# Substitutions in a minibinder against a Halanaerobium nucleotidyltransferase domain protein

The target was the polymerase beta nucleotidyltransferase domain-containing protein from Halanaerobium.

Target sequence: MDQQIIDKINNIAKEYKFIQAVYLFGSQARDKADQNSDIDIAVLLEADYSEKSGEIKIKLYEEFIKEGLDNIDLVILNQASALLKYEVVKENYLIYKKNDFDAASYQSLMIRKYLDFEYYLKKNQQKFKERILNG

Starting binder: SPDLEALFSEETLEILAKASPDLARLVLAIRARMEEEGMDPDEAVDSILDELTSQGISYQEILNSLRDFLNKYPEFDRPLSRVARRAIRMVLRQ

A model of the two together, with the target as the first chain:
């Protein structure tokens, strides 16, 4: 990804105290994007701001478009599925973070939550199979 | 990335219509342009946004509806991204 684009995202993100981190994910993070691909970014907000995700998303799109970045596809990570959070932190491509944001701890937590969720799904599938076999 | 087609289900359209009739009409019109006229998603969105403003619905009103809807239904964040980006471009050109 172009360093000028990364710099623009950083300059915008640092002006908002409620933004903890910005990750790149999807095809751009895996270096498989073509010329027409959107740039997928995930924005992590402080917990108190998740109820304002729509307002913040619109504001950030305004800021990006003012800087000529009109191919950004933004997701608010706080509201994302456990799978998406896991995929984002597994790639762990940080564009921006606040100085006090502990990215390693966040990564470990999102991986653990997803693995706990996956274990729960396996356990329920196992109980269903046992009911069929015993019934 | 997820796109406008995620908005086309009857279930999603019912949620949109209840929360914002204007968003539901916009999504239905976009679907028609993509399915009936073969427009790509950007062309379809731009065409409908222009049509709505000719009918007296401002780009800012559309953005306000999107903001309020996404605050309540954040799971539609990604499929509405294209509509939001195109509407913001139109506001900023004014």
């Amino acid at each position: 990804m172009d360093q000028q684009i990364i710099d623009k995202i950083n300059n915008i993100a640092k002006e908002y105290k409620f933004i903890q981190a910005v990750y790149l994910f999807g095809s751009q993070a895996r270096d498989k994007a073509d010329q027409n691909s959107d740039i997928d970014i995930a924005v992590l907000l402080e917990a108190d701001y998740s109820e304002k995700s729509g307002e913040i998303k619109i504001k950030l799109y305004e800021e990006f478009i003012k800087e000529g970045l009109d191919n950004i596809d933004l997701v608010i990570l706080n509201q994302a599925s456990a799978l998406l959070k896991y995929e984002v932190v597994k790639e762990n491509y940080l564009i921006y973070k606040k100085n006090d944001f502990d990215a390693a701890s966040y990564q470990s937590l999102m991986i653990r939550k997803y693995l706990d969720f996956e274990y729960y799904l396996k356990k329920n599938q196992q109980k269903f199979k046992e009911r069929i076999l015993n019934g | 990335s997820p796109d406008l087609e995620a908005l086309f289900s009857e279930e999603t359209l019912e949620i949109l219509a209840k929360a914002s009739p204007d968003l539901a009409r916009l999504v239905l019109a976009i679907r028609a342009r993509m399915e009936e006229e073969g427009m790509d998603p950007d062309e379809a969105v731009d065409s409908i946004l222009d049509e709505l403003t000719s009918q007296g619905i401002s780009y800012q009103e559309i953005l306000n509806s999107l903001r309020d809807f996404l605050n309540k239904y954040p799971e539609f964040d990604r499929p509405l991204s294209r509509v939001a980006r195109r509407a913001i471009r139109m506001v900023l050109r004014q």

All structures, and all judgments of whether binding rose, fell or held, were computed rather than measured.

## Trial 1: Asn71Lys + Arg89Ile

Binder Asn71, in helix 5, hydrogen-bonded to the backbone of target Gly54 and Glu55, while Arg89, in helix 6, touched target Ile65 and Asp70. Asn71Lys + Arg89Ile made for a worse predicted binder, so the start remained the working design. No reliable pose emerged. Lysine may have been unable to reproduce the short amide's backbone bonds, but neither substitution was tested alone.

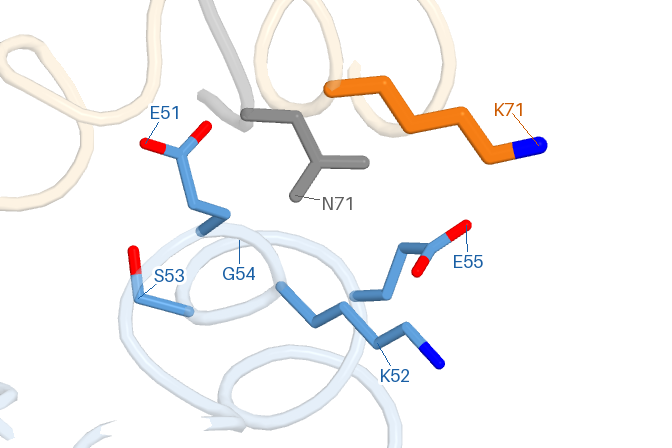
Asn71Lys beside target residues Glu51 to Glu55, with the old side chain gray, the new orange and the target blue. Dashes in these pictures mark polar contacts in a single prediction; the description keeps to bonds found in a majority of the models.

## Trial 2: Ile88His + Leu92His

In binder helix 6, Ile88 rested against target Ile58, Tyr61, Glu62 and Ile65, and Leu92 against target Ile65 and Lys66. Histidine at both positions greatly worsened modelled binding and was dropped. The variant could not be placed with confidence, plausibly because polar rings suited this largely hydrophobic patch poorly.

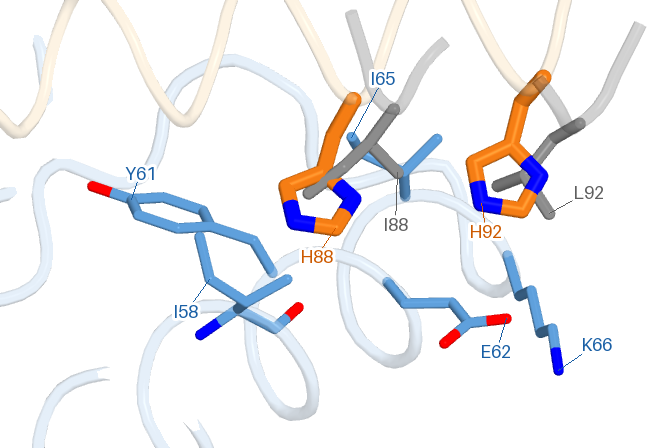
Ile88His + Leu92His near target Ile58, Tyr61 and Ile65.

## Trial 3: Asp77Glu + Ala84Phe

Also in helix 6, binder Asp77 formed a salt bridge with target Lys57 and bonded to the target's Ile76 backbone; Ala84 grazed target Ile58 and Tyr61. With Asp77Glu + Ala84Phe, the binder was expected to bind worse, and the pair was set aside. Glutamate kept both links and phenylalanine added packing, but binder Ser81 lost its bond to target Lys57. The extra bulk may have displaced neighbouring contacts.

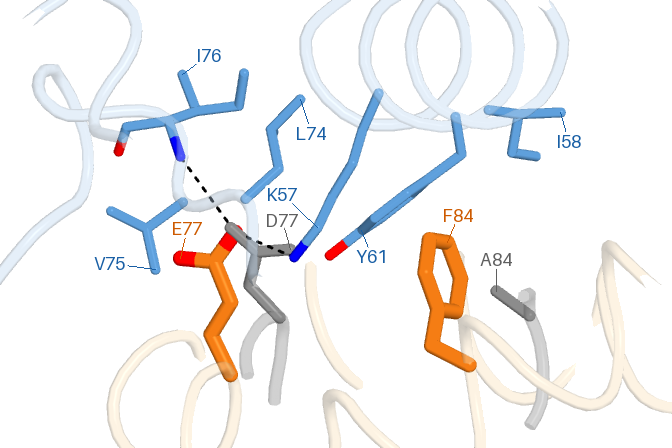
Asp77Glu + Ala84Phe with target Lys57, Ile58, Tyr61 and Ile76.

## Trial 4: Leu92Lys

Binder Leu92 covered target Ile65 and Lys66. Leu92Lys made for weaker predicted binding and was not kept. Lysine only brushed target Glu62 and Ile65, suggesting that this end of helix 6 needed a hydrophobic side chain.

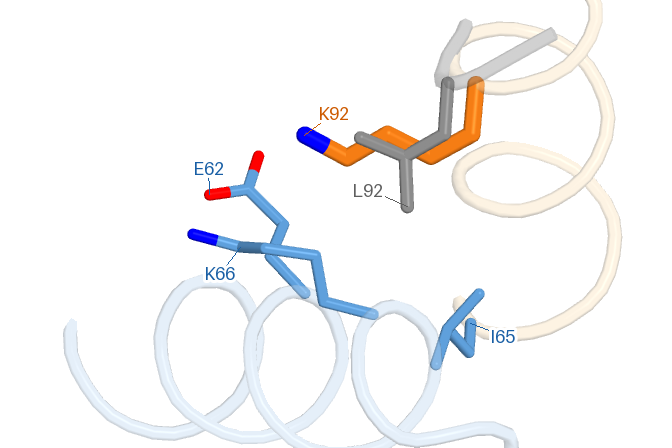
Leu92Lys beside target Glu62, Ile65 and Lys66.

## Trial 5: Arg85Lys + Arg89Ile

Binder Arg85, in helix 6, formed salt bridges with target Asp38 and Asp73, as Arg89 did with target Asp70. Arg85Lys + Arg89Ile improved computed binding and became the working design. Of those bridges only the one to Asp73 survived, while both new side chains lay against target Ile65. Better hydrophobic coverage may have outweighed the lost charge pairs, though the credit could not be divided.

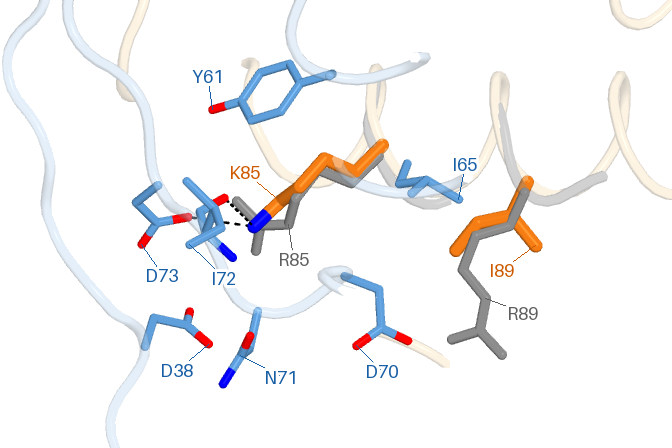
Arg85Lys + Arg89Ile among target Asp38, Ile65, Asp70 and Asp73.

## Trial 6: Asn71Ile + Asp77Asn

Binder Asn71 and Asp77 both bonded to the target backbone, and Asp77 also paired with target Lys57. With Asn71Ile + Asp77Asn, the binder was predicted to bind far worse, and neither was retained. The pose was uncertain. Isoleucine's side chain cannot hydrogen-bond and asparagine lacks a charge, so both polar anchors probably suffered.

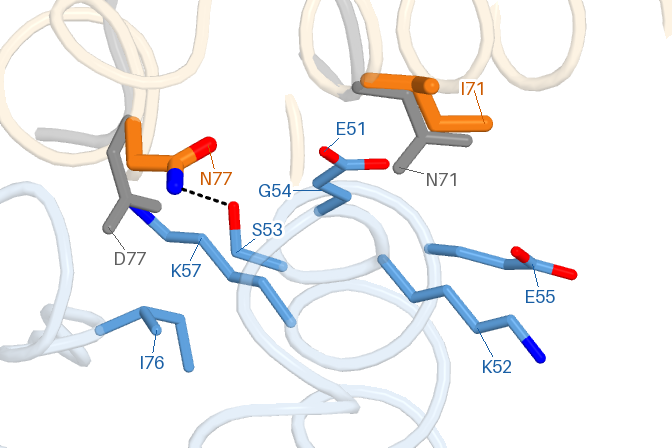
Asn71Ile + Asp77Asn near target Gly54, Glu55, Lys57 and Ile76.

## Trial 7: Lys85Gly

Binder Lys85 touched target Tyr61 and Ile65 and bonded to the target's Asp73 and Ile72 backbone. Lys85Gly made for a far worse modelled binder and was discarded. Glycine kept only a glancing contact with Ile65. Losing the side chain likely explained this, perhaps compounded by glycine's tendency to loosen helices.

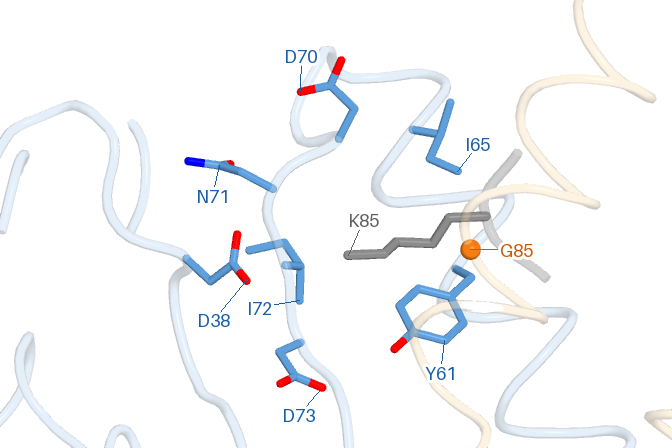
Lys85Gly with target Tyr61, Ile65, Ile72 and Asp73.

## Trial 8: Arg25Ala + Lys85Arg

Binder Arg25, in helix 3, had no lasting target contact, whereas Lys85 paired with target Asp73. Arg25Ala + Lys85Arg worsened predicted binding, leaving the working design unchanged. Arg85 paired with target Asp38 instead, while binder Arg78 lost its bridge to target Asp40 and binder Ser81 its hold on target Tyr61. Those losses, or an effect of Ala25 on the fold, could have been responsible.

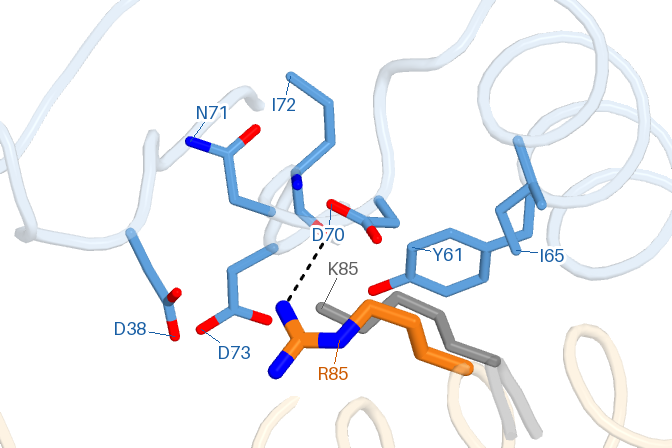
Lys85Arg near target Asp38, Tyr61 and Asp73.

## Trial 9: Asp77Glu + Lys85Ile

Binder Asp77 and Lys85 formed salt bridges with target Lys57 and Asp73, respectively. Given Asp77Glu + Lys85Ile, the binder was expected to bind much worse, and the pair was dropped. No dependable complex was obtained. Isoleucine could not supply lysine's polar bonds, and the longer acid may have fitted less neatly.

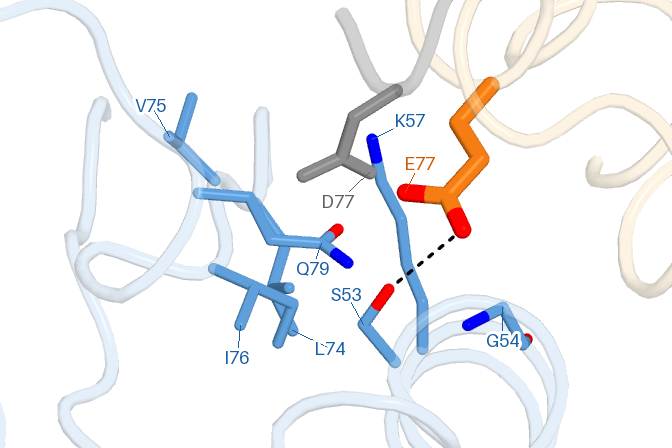
Asp77Glu beside target Lys57, Val75 and Ile76.

## Trial 10: Leu70Asn + Arg78Ala

Binder Leu70, in helix 5, skimmed target Ser53 and Gly54; Arg78, in helix 6, paired with target Asp40 and leaned on target Val75. Leu70Asn + Arg78Ala made for a poorer predicted binder and was not adopted. Asn70 settled against Gly54, but Ala78 only grazed target Lys57. Losing arginine's reach and charge was a plausible cause.

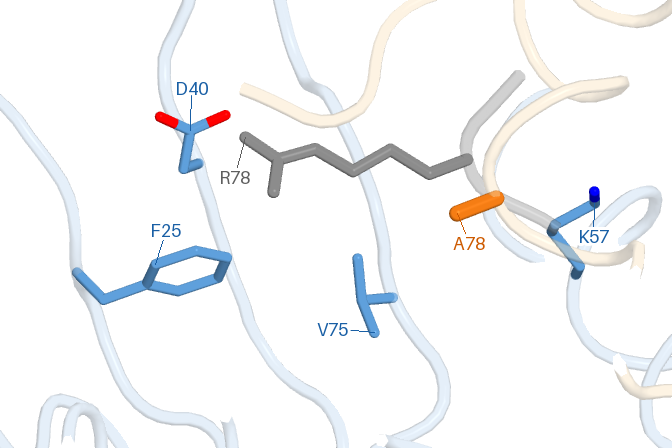
Arg78Ala with target Phe25, Asp40, Lys57 and Val75.

## Trial 11: Leu63Val + Arg82Lys

Binder Leu63, in helix 5, lay against target Ile58, while Arg82, in helix 6, had no consistent partner. Leu63Val + Arg82Lys improved modelled binding, and both joined the working design. Valine scarcely reached Ile58 and lysine found no stable partner, so the contacts did not explain the gain.

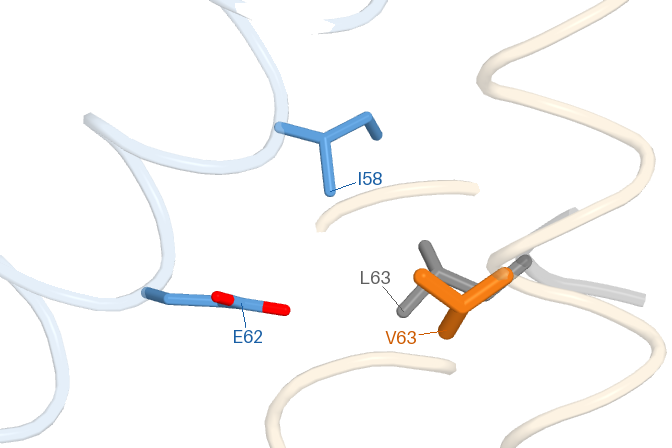
Leu63Val near target Ile58 and Glu62.

## Trial 12: Lys85Arg

Binder Lys85 contacted target Tyr61, Asp73 and the Ile72 backbone. With Lys85Arg alone, the binder was predicted to bind far better, and this became the working design. Arginine kept the Tyr61 and Ile72 contacts and traded Asp73 for target Asp38, which its longer reach probably favored. That trade also occurred in trial 8, so the different outcome may have reflected Arg25Ala there, or binder Val63 and Lys82 here.

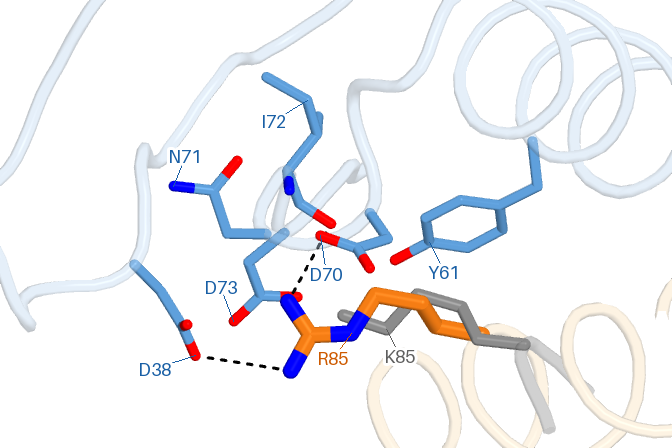
Lys85Arg among target Asp38, Tyr61, Ile72 and Asp73.

## Trial 13: Ile48Ala + Ile88Val

Binder Ile48, in helix 4, made no persistent target contact; Ile88 sat against target Ile58, Tyr61, Glu62 and Ile65. Ile48Ala + Ile88Val made for a better computed binder and was carried forward. Valine kept all those partners, and binder Arg85 moved its backbone bond from target Ile72 to Asp70. A smaller hydrophobic residue may have let the helix settle, though Ala48 could have helped indirectly.

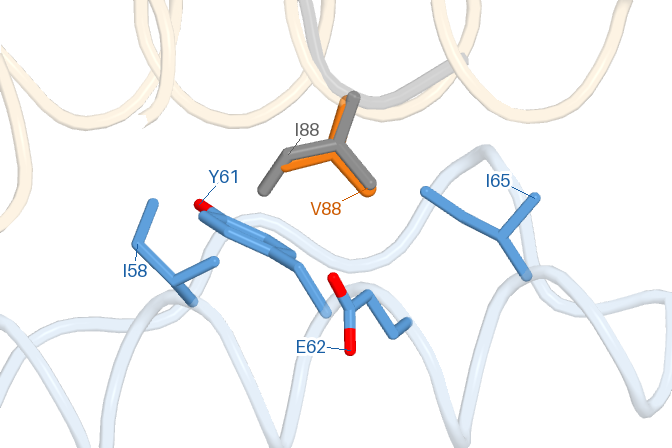
Ile88Val against target Ile58, Tyr61, Glu62 and Ile65.

## Trial 14: Ala84Glu

Binder Ala84 now rested on target Tyr61. Ala84Glu sharply worsened predicted binding and was rejected. The variant had no trustworthy pose; a long, charged side chain was probably hard to bury where a methyl group had fitted.

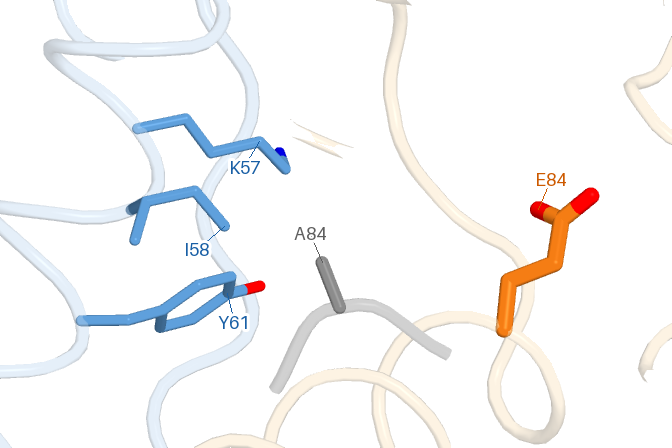
Ala84Glu, laid onto the earlier design's pose, with target Lys57, Ile58 and Tyr61.

## Trial 15: Asp77Tyr

Binder Asp77 held target Lys57 and the Ile76 backbone, and touched target Val75. With Asp77Tyr, the binder was expected to bind far worse, so aspartate stayed. No clear binding arrangement emerged. The neutral ring could not form the salt bridge and likely crowded the site.

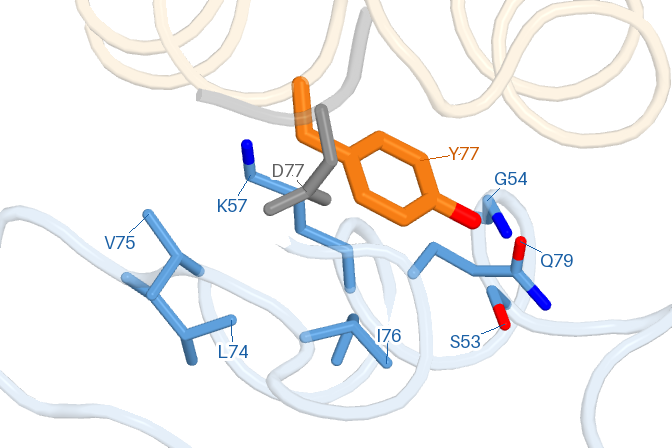
Asp77Tyr near target Lys57, Val75 and Ile76.

## Trial 16: Asp77Tyr + Leu92Asp

Binder Asp77 paired with target Lys57, and Leu92 covered target Ile65 and Lys66. Asp77Tyr + Leu92Asp made for a far worse predicted binder and was also discarded. Its placement was unresolved. Aspartate seemed ill-suited to Ile65, but tyrosine alone had already produced a large drop.

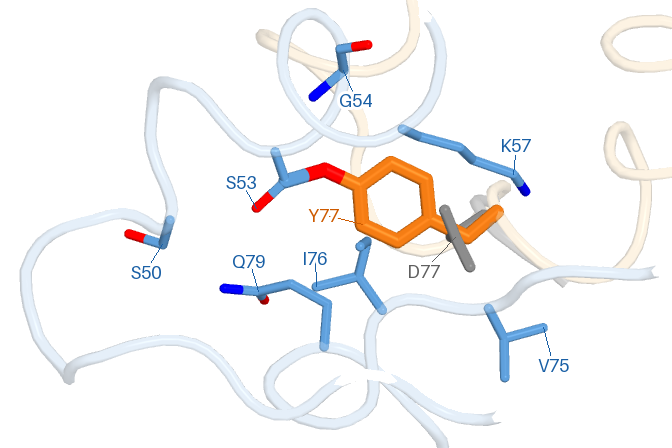
Asp77Tyr with target Ser53, Lys57, Ile76 and Gln79.

## Trial 17: Val63Tyr + Arg85Gln

Binder Val63 touched target Ile58, and Arg85 paired with target Asp38. Val63Tyr + Arg85Gln weakened modelled binding, and the working design stood. Tyrosine added a hydrogen bond to target Glu62, while glutamine still contacted target Tyr61 and the target backbone but had no salt bridge. That loss may have outweighed the new bond.

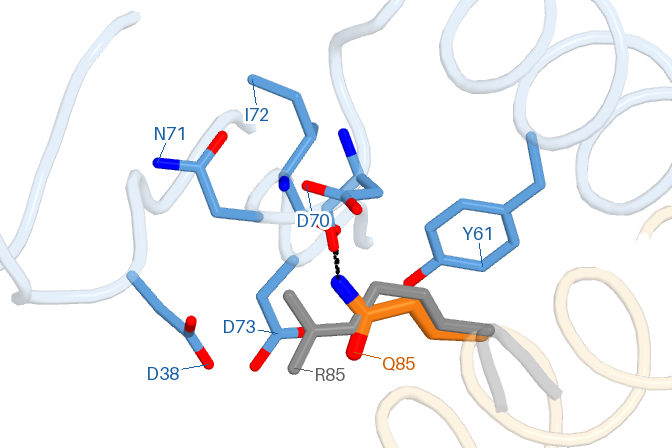
Arg85Gln beside target Asp38, Tyr61, Asp70 and Ile72.

## Trial 18: Leu70Gln + Ile89Phe

Binder Leu70 touched target Lys57 and bonded through its backbone to target Ser53; Ile89 lay on target Ile65 and Asp70. With Leu70Gln + Ile89Phe, the binder was predicted to bind about equally well, and the pair was not adopted. Glutamine bonded to Ser53 and phenylalanine kept isoleucine's partners, suggesting tolerant positions, unless opposing effects cancelled.

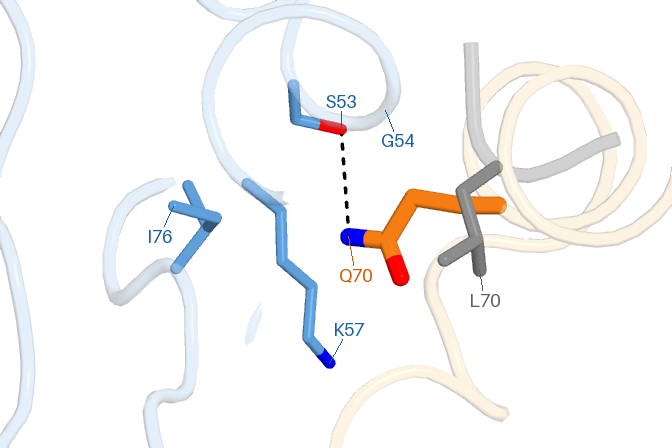
Leu70Gln near target Ser53, Gly54 and Lys57.

## The best design and what the target wants

The best design carried Ile48Ala + Leu63Val + Arg82Lys + Ile88Val + Arg89Ile. It had a confidently modelled interface and was predicted to bind far better than the start.

Final binder: SPDLEALFSEETLEILAKASPDLARLVLAIRARMEEEGMDPDEAVDSALDELTSQGISYQEIVNSLRDFLNKYPEFDRPLSKVARRAVIMVLRQ

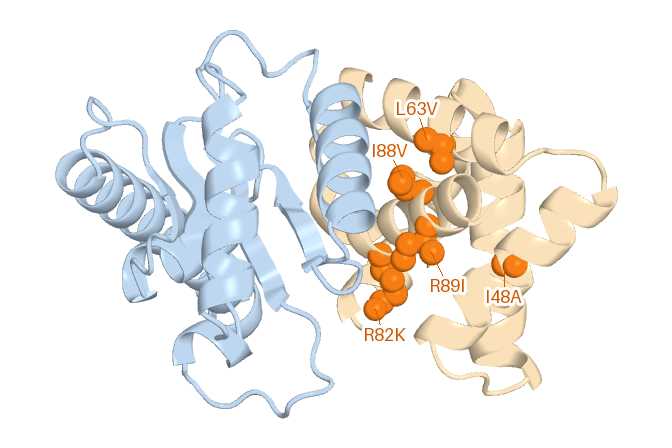
The whole final complex, with the target pale blue, the binder pale orange and side chains that differ from the start as orange spheres.

The predictions favored an interface carried by binder helix 6, with support from helix 5. Its polar anchors were a short acid at 77 for target Lys57 and the Ile76 backbone, and a long positive side chain at 85 for target Asp38, with arginine preferred in the final background. Binder Asn71 bonded to the backbone of target Ser53 to Glu55, Ser81 to target Lys57 and Tyr61, and Arg78 lay on target Val75, although none of these was tested alone.

Along the target helix from Ile58 to Ile65, the predictions favored nonpolar binder residues: alanine at 84, valine at 63 and 88, isoleucine or perhaps phenylalanine at 89, and leucine at 92. They argued against tyrosine at 77, glutamate at 84, glycine at 85 and lysine at 92. Less directly, paired substitutions cautioned against replacing binder Asn71, shortening Arg78, removing the charge at 85 or placing histidines on the hydrophobic patch.